Client: The target is the LTD domain of human Lamin tail domain-containing protein 1: EVGQFTSSSLGDVEIAEVNVKGLFVKLINSSLDKEMAIGDHILQQNVNGQTISLYRFLPNIVMQANSTVTVWAAASEAKHQPPSDFLWKEQDKFRASPDCITILCKPNGQAIAWYTPIH

The starting binder is a nanobody: DVQLVESGGGLVQPGGSLRLSCAASGFTFSRAAHGWFRQAPGKEREFIGAIEWGIIIEYYEVSEKGRFTISRDNSKNTLYLQMNSLRPEDTAVYYCAARLIGSGTRKFGYWGQGTLVTVSS

Computed backbone of the complex, before any changes:
């Protein structure tokens, strides 16, 4: 069963979607006027408390105000087109199952947004 | 009206323990995300962890893993933070917060007034 999910954020950057087929994770900067530095930030997925995948943005990546960033899994066959689209060649698919939590963290590991199933 | 009221703060010696409580009212407790935050003097507010839909989201930047435990009791509409092995750098005002289903936002929108924890000899 494809579960329903909710997104929580401590700030303006949110996880808008983890694609149900595992092809991408989409981030949104909901600020109308503030850009957000996401360089070295970590996008990770956890199952039962274990990290099963971890994507780290390269340094000096910035999300513009009111914009989106998509991290594409390899199975998507998407093109790597920074600053809006990043291809993660090493990950075939993201996990989209209802046992999976997706978390965006600062470089120091501090969570700033997460995408969790609704029960 | 939504209310969140923290309690259990106080002065404690290094190495000690405290259990903070957050009594909630005015919403369906089990249908909300609940979080703990803290703010030390001169620092930005720091996320400690959250419970959402029976799932615990925890952040521990350093060796705080295992020292702090978040739990809840839905029958008492109460969120807890158990803090063990306390250190002076844990001195802060501790806040509970909630994000309600259907609120139209993905941010924690409801906050308690905070409870002060001081860890000092």
């Amino acid at each position: 069963e494809v579960g329903q999910f909710t997104s929580s954020s401590l700030g303006d950057v949110e996880i808008a979607e983890v694609n149900v087929k595992g092809l991408f994770v989409k981030l949104i900067n909901s600020s109308l006027d503030k850009e957000m530095a996401i360089g070295d930030h970590i996008l990770q997925q956890n199952v039962n408390g274990q990290t099963i995948s971890l994507y780290r943005f390269l340094p000096n990546i910035v999300m513009q105000a009111n914009s989106t960033v998509t991290v594409w899994a390899a199975a998507s066959e998407a093109k790597h087109q920074p600053p809006s689209d990043f291809l993660w060649k090493e990950q075939d698919k993201f996990r989209a199952s209802p046992d999976c939590i997706t978390i965006l963290c600062k470089p120091n590991g501090q969570a700033i947004a997460w995408y969790t199933p609704i029960h | 009206d939504v209310q969140l009221v923290e309690s259990g703060g106080g002065l404690v010696q290094p190495g000690g323990s405290l259990r903070l409580s957050c009594a909630a009212s005015g919403f369906t407790f089990s249908r909300a995300a609940h979080g703990w935050f803290r703010q030390a003097p001169g620092k930005e507010r720091e996320f400690i962890g959250a419970i959402e839909w029976g799932i615990i989201i925890e952040y521990y930047e350093v060796s705080e893993k295992g020292r702090f435990t978040i739990s809840r009791d839905n029958s008492k509409n109460t969120l807890y933070l158990q803090m063990n092995s306390l250190r002076p750098e844990d001195t802060a005002v501790y806040y509970c917060a909630a994000r309600l289903i259907g609120s139209g936002t993905r941010k924690f929108g409801y906050w308690g007034q905070g409870t002060l924890v001081t860890v000092s000899s």

How does it sit?

Consultant: Every structure and outcome here is predicted, not measured. Numbering is sequential along each chain.

The binder's Phe37, Phe47 and Phe108 gather around target Leu10, the last two also touching Trp114. In CDR2, Glu52 hydrogen-bonds to target Ser8, Trp114 and Thr116. In CDR3, Arg99 bonds to target Thr6 and Ser8, while Arg106 and Lys107 form salt bridges with target Glu14 and Asp12, respectively.

Client: Does I57L with K107N improve or worsen binding?

Consultant: It greatly worsens predicted binding. Binder Ile57 lay against target Ile101, Trp114 and Thr116, and Lys107 paired with target Asp12; now no reliable pose emerges. Leucine branches differently and asparagine lacks the charge, so either could be responsible.

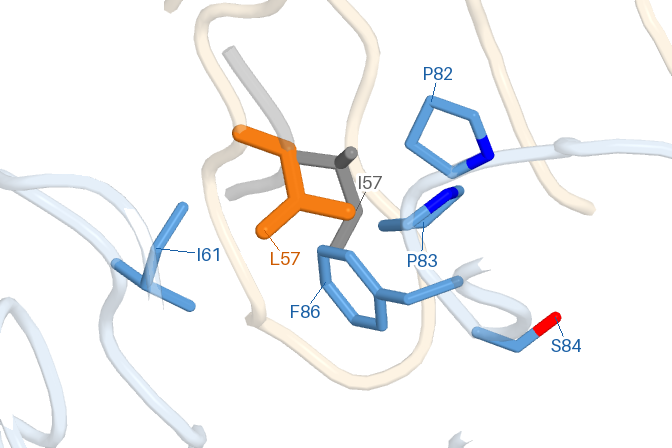
I57L near target Ile61, Pro82 and Phe86, old binder overlaid on the new pose, with the old side chain gray, the new orange and target residues blue. Throughout, dashed lines are the polar contacts of just the one model drawn; the text goes by what most predictions agree on, which may be fewer bonds.

Client: Does G102S with K107R favour binding?

Consultant: It does in the prediction, and becomes the working design. Arg107 keeps the salt bridge to target Asp12 and adds a hydrogen bond to target Gly11's backbone. Binder position 102 makes no steady contact either way, so arginine's extra donors are the likelier cause.

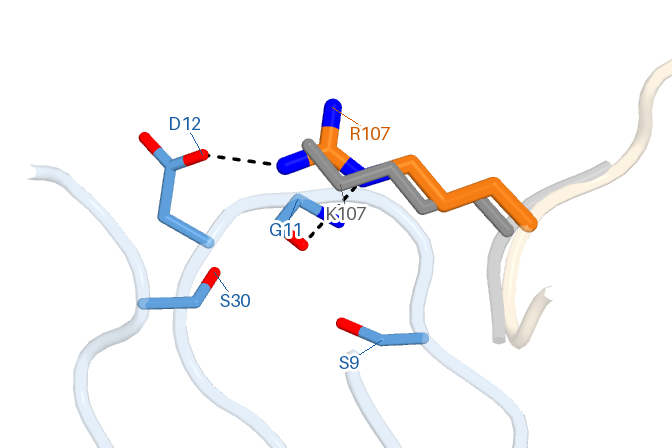
K107R beside target Gly11 and Asp12.

Client: Do W53R, G54D and I101L impair binding?

Consultant: No, predicted binding is about level, and the working design stays. Binder position 53 trades target Thr6 for contacts with Pro117, Ile118 and His119, while binder 101 shifts from target Ile118 to Thr6. These swaps may offset each other. Asp54 finds no steady partner.

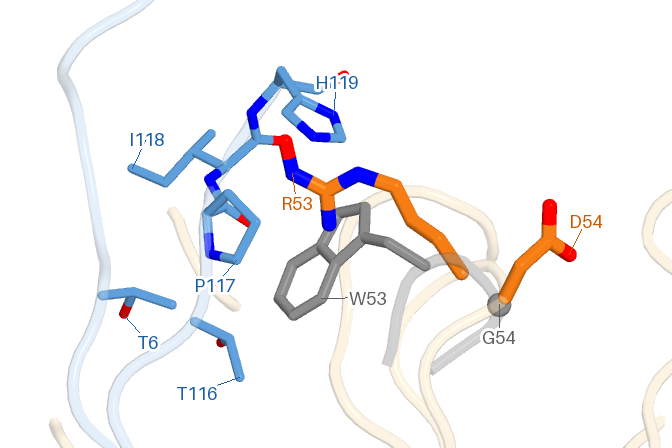
W53R and G54D near target Thr6, Pro117 and Ile118.

Client: Does the R31M, E52T, Y59S variant bind less or more avidly?

Consultant: Far less avidly, by prediction, with no dependable placement. Binder Glu52 made three hydrogen bonds, Tyr59 touched target Gln110, and Arg31 only grazed the target. Threonine may be too short for those bonds, though its effect isn't isolated.

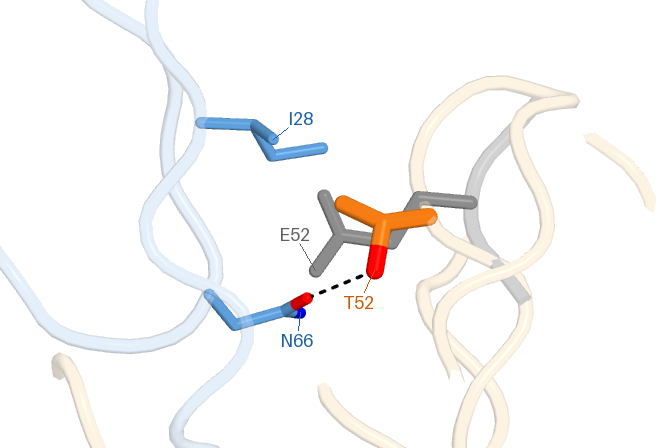
E52T near target Ile28 and Asn66, old binder overlaid on the new pose.

Client: True or false: E52Q with I101L weakens binding.

Consultant: False; it is predicted to bind about as well, and isn't kept. Gln52 retains the bonds to target Trp114 and Thr116 but drops Ser8, suggesting the charge is dispensable. Binder Leu101 touches target Ile118, as isoleucine did.

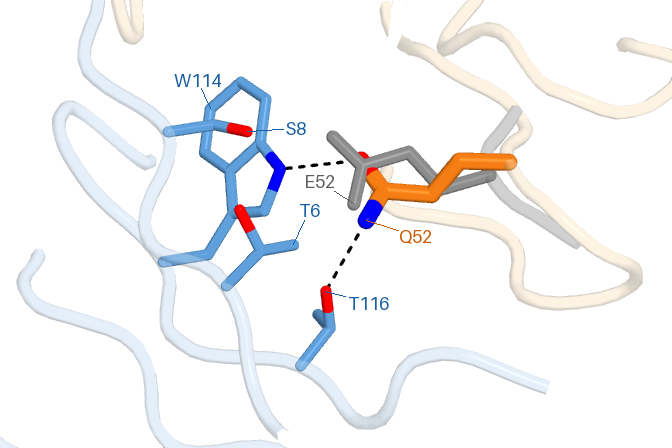
E52Q beside target Ser8, Trp114 and Thr116.

Client: Does I57V with R107L cost us anything?

Consultant: Yes, much of the predicted binding, and the pose becomes uncertain. Leucine cannot supply Arg107's bonds to target Gly11 and Asp12, a plausible cause. Binder Ile57, which touched target Trp114, also shrinks.

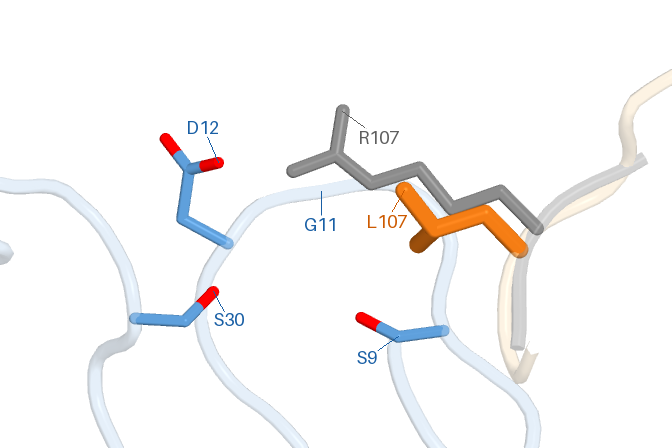
R107L beside target Gly11 and Asp12.

Client: Do W53G, L100I and R107K improve or worsen binding?

Consultant: Neither; the prediction looks neutral, so the working design stands. Gly53 gives up target Thr6, and Lys107 keeps target Asp12 but loses Gly11. Binder position 100 has no steady contact before or after. The large ring at 53 seems dispensable here.

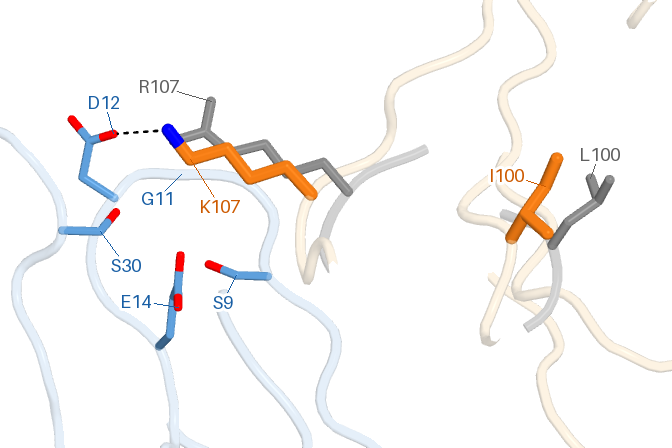
R107K and L100I with target Gly11, Asp12 and Glu14.

Client: Do H34M, I101L and T105S favour binding or disfavour it?

Consultant: They favour it in the prediction, and all carry forward. Binder Leu101 spans target Thr6 and Ile118, where isoleucine reached only Ile118; binder 34 and 105 still lack steady contacts. Leucine's shape may fit better, although earlier variants containing it were neutral.

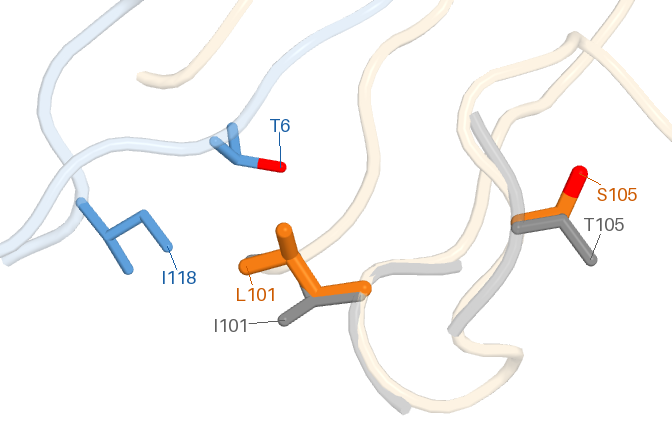
I101L and T105S with target Thr6 and Ile118.

Client: Do E52V, I57V and R107K impair binding?

Consultant: Yes, predicted binding is badly impaired. Val52 touches target Trp114 and Thr116, but its side chain cannot hydrogen-bond, probably a costly loss. Val57 also slips off target Ile101 and Trp114, and Lys107 loses the bond to target Gly11.

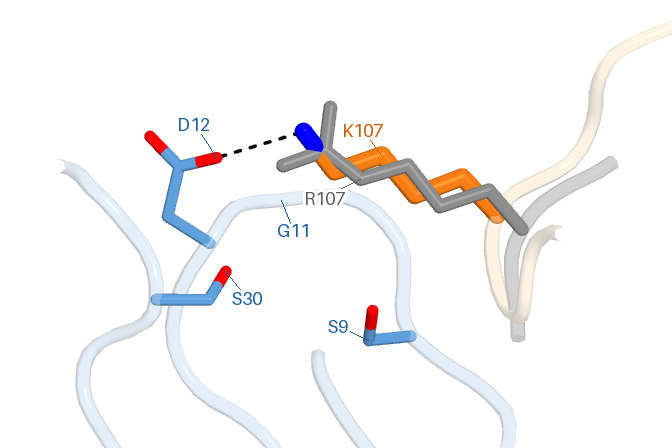
R107K beside target Gly11 and Asp12.

Client: Does the E52Q, G104P variant bind less or more avidly?

Consultant: More avidly, as modelled, making it the working design. Gln52 again bonds to target Trp114 and Thr116 without Ser8. Binder Pro104, like the glycine, makes no steady contact but may stiffen CDR3. E52Q appeared earlier in a neutral variant, so its contacts alone don't explain the gain.

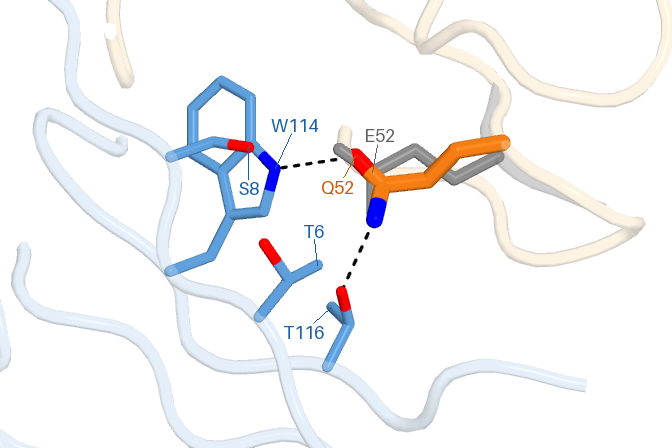
E52Q beside target Ser8, Trp114 and Thr116.

Client: True or false: W53F, R106N and F108V weaken binding.

Consultant: True; predicted binding falls sharply, leaving no trustworthy pose. Trp53 held target Pro117 and His119, Arg106 lay along target Ser7 and Ser9, and Phe108 covered target Leu10 and Trp114. Valine may underfill that hydrophobic patch, but any of the changes could contribute.

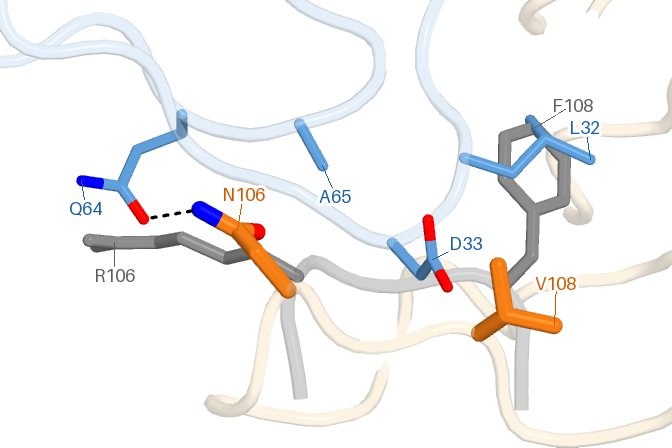
R106N and F108V near target Leu32 and Gln64, old binder overlaid on the new pose.

Client: Does Q52L with L101W cost us anything?

Consultant: Yes, the predicted loss is large, with no convincing placement. Leucine cannot replace Gln52's hydrogen bonds to target Trp114 and Thr116, and tryptophan may crowd the space Leu101 filled by target Thr6 and Ile118.

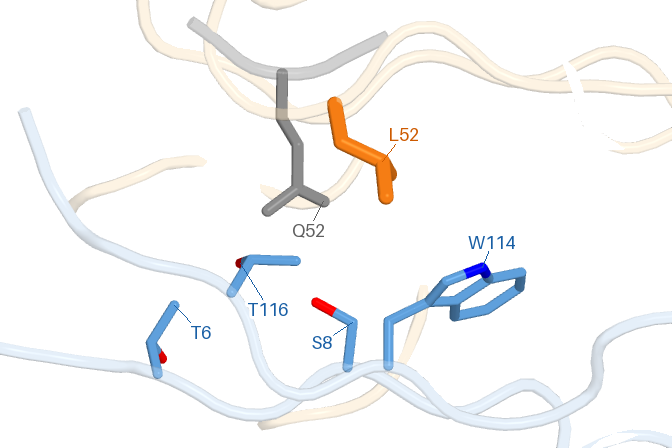
Q52L beside target Trp114 and Thr116.

Client: Does W53L with R99K improve or worsen binding?

Consultant: It worsens predicted binding. Leu53 touches target Ile118 and His119 but loses the hydrogen bonds to Pro117 and His119. Lys99 keeps target Ser7 and Ser8 but misses Thr6, perhaps because one amino group spans less than arginine's forked tip.

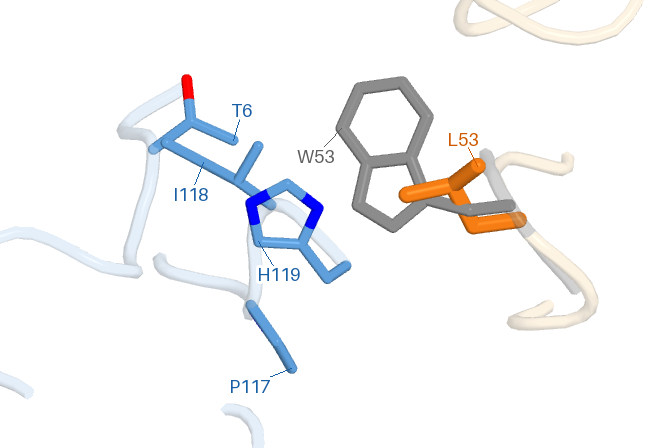
W53L beside target Pro117, Ile118 and His119.

Client: Does R106Q with F108L favour binding?

Consultant: It strongly disfavours it in the prediction, and no clear pose remains. Leucine may cover target Leu10 and Trp114 less well than Phe108's ring. Arg106's bond to target Ser9 uses backbone atoms that glutamine shares, but its packing on target Ser7 or its charge could matter.

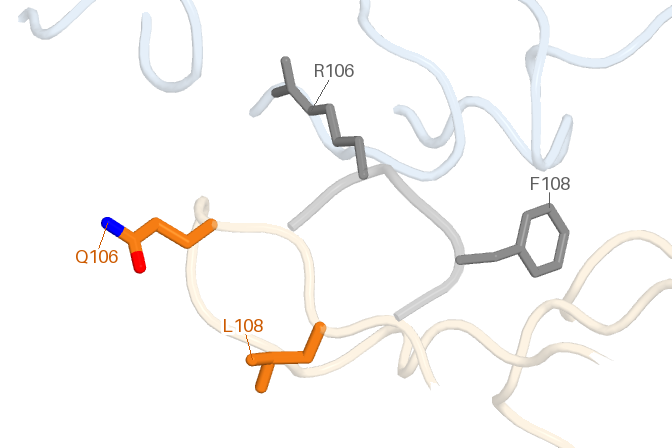
R106Q and F108L, old binder overlaid on the new pose.

Client: Do Q52E, L101I and R107K impair binding?

Consultant: Yes, predicted binding is impaired. Glu52 regains target Ser8, but binder Ile101 loses target Thr6, and Lys107 loses the bond to target Gly11. The restored hydrogen bond apparently doesn't compensate.

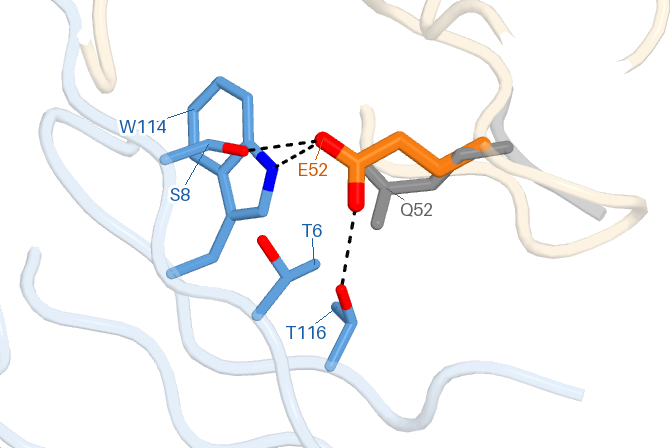
Q52E beside target Ser8, Trp114 and Thr116.

Client: Does the R31V, R99Q variant bind less or more avidly?

Consultant: Far less avidly, by prediction. Gln99 keeps target Ser7 and Ser8 but, like lysine, misses Thr6. Binder Gln52 also loses its bond to target Trp114. Val31 gives up only glancing contacts, so losing Arg99 is the likelier cause.

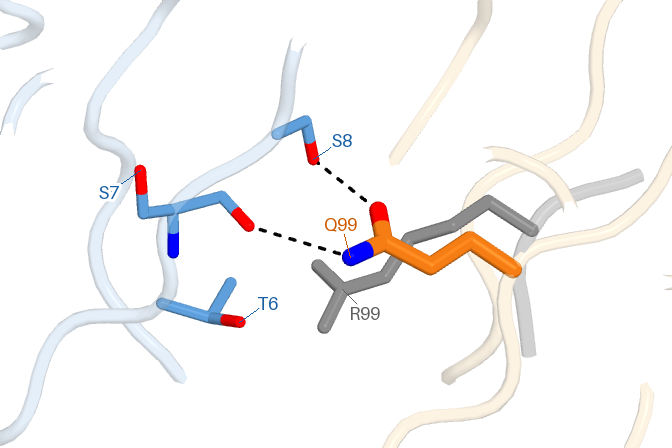
R99Q beside target Thr6, Ser7 and Ser8.

Client: True or false: M34H, Q52E and R107K weaken binding.

Consultant: False; predicted binding is about equal, and the working design stays. Glu52 regains target Ser8, Lys107 loses the bond to target Gly11, and binder 34 still has no steady partner. Those changes at 52 and 107 fared worse alongside L101I, hinting that binder Leu101 helps.

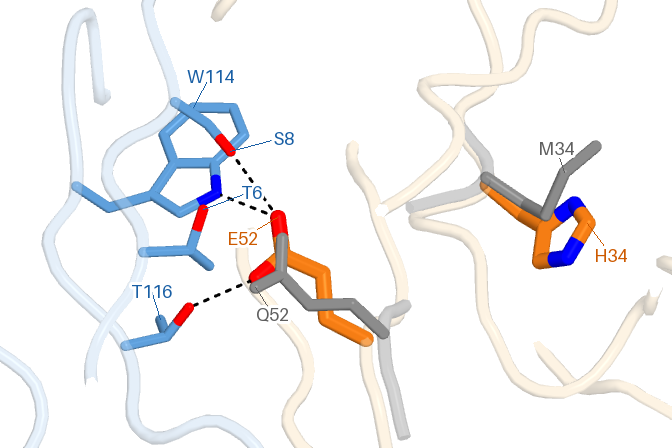
Q52E and M34H with target Ser8, Trp114 and Thr116.

Client: Do R31E, A33V and I57V cost us anything?

Consultant: No, predicted binding rises slightly, and they are kept. Glu31 gives up light contact with target Ile118 and His119, Val33 newly brushes target Ser8 and Trp114, and Val57 still rests on target Trp114. No single cause stands out, but valine at 57 is tolerated here despite appearing in two much poorer variants.

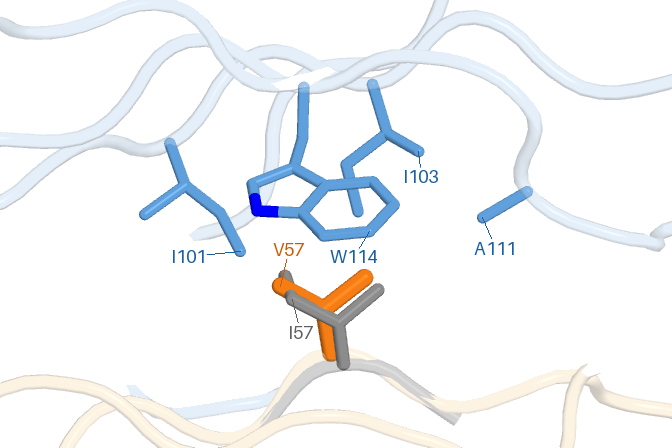
I57V near target Ile101, Ala111 and Trp114.

Client: Which design ranks best overall?

Consultant: That last variant: DVQLVESGGGLVQPGGSLRLSCAASGFTFSEAVMGWFRQAPGKEREFIGAIQWGIIVEYYEVSEKGRFTISRDNSKNTLYLQMNSLRPEDTAVYYCAARLLSSPSRRFGYWGQGTLVTVSS

It carries R31E, A33V, H34M, E52Q, I57V, I101L, G102S, G104P, T105S and K107R. Its predicted binding is far better than the start's, with moderate confidence in the interface.

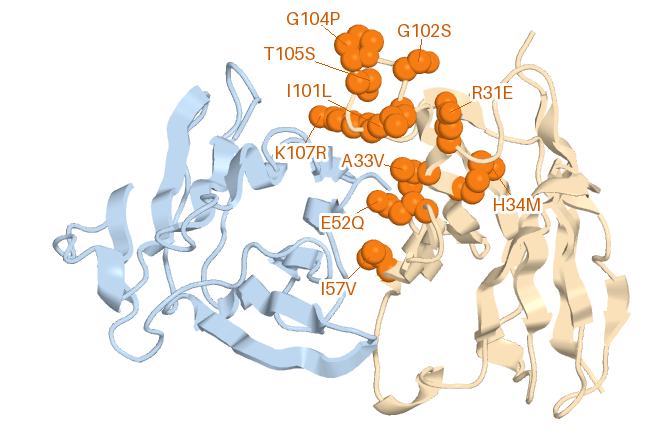
The final complex, target pale blue and binder pale orange, with side chains differing from the start as orange spheres.

Client: What does this target want from a binder?

Consultant: The predictions favour aromatic cover over target Leu10 and Trp114, supplied by binder Phe37, Phe47 and Phe108, with polar partners around it. Binder 52 suits glutamine or glutamate, bonding to target Trp114 and Thr116. Arginine suits 99, spanning target Thr6 to Ser8, and 106, beside target Ser9 and Glu14. Position 107 wants a positive charge for target Asp12, preferably arginine, and leucine seems to suit binder 101, against target Thr6. Binder 53 is more forgiving.

They disfavour hydrophobic or short side chains at 52, neutral ones at 107, replacing Arg99 or Arg106, shrinking Phe108, and tryptophan at binder 101. Because the changes came in groups, each preference is an inference.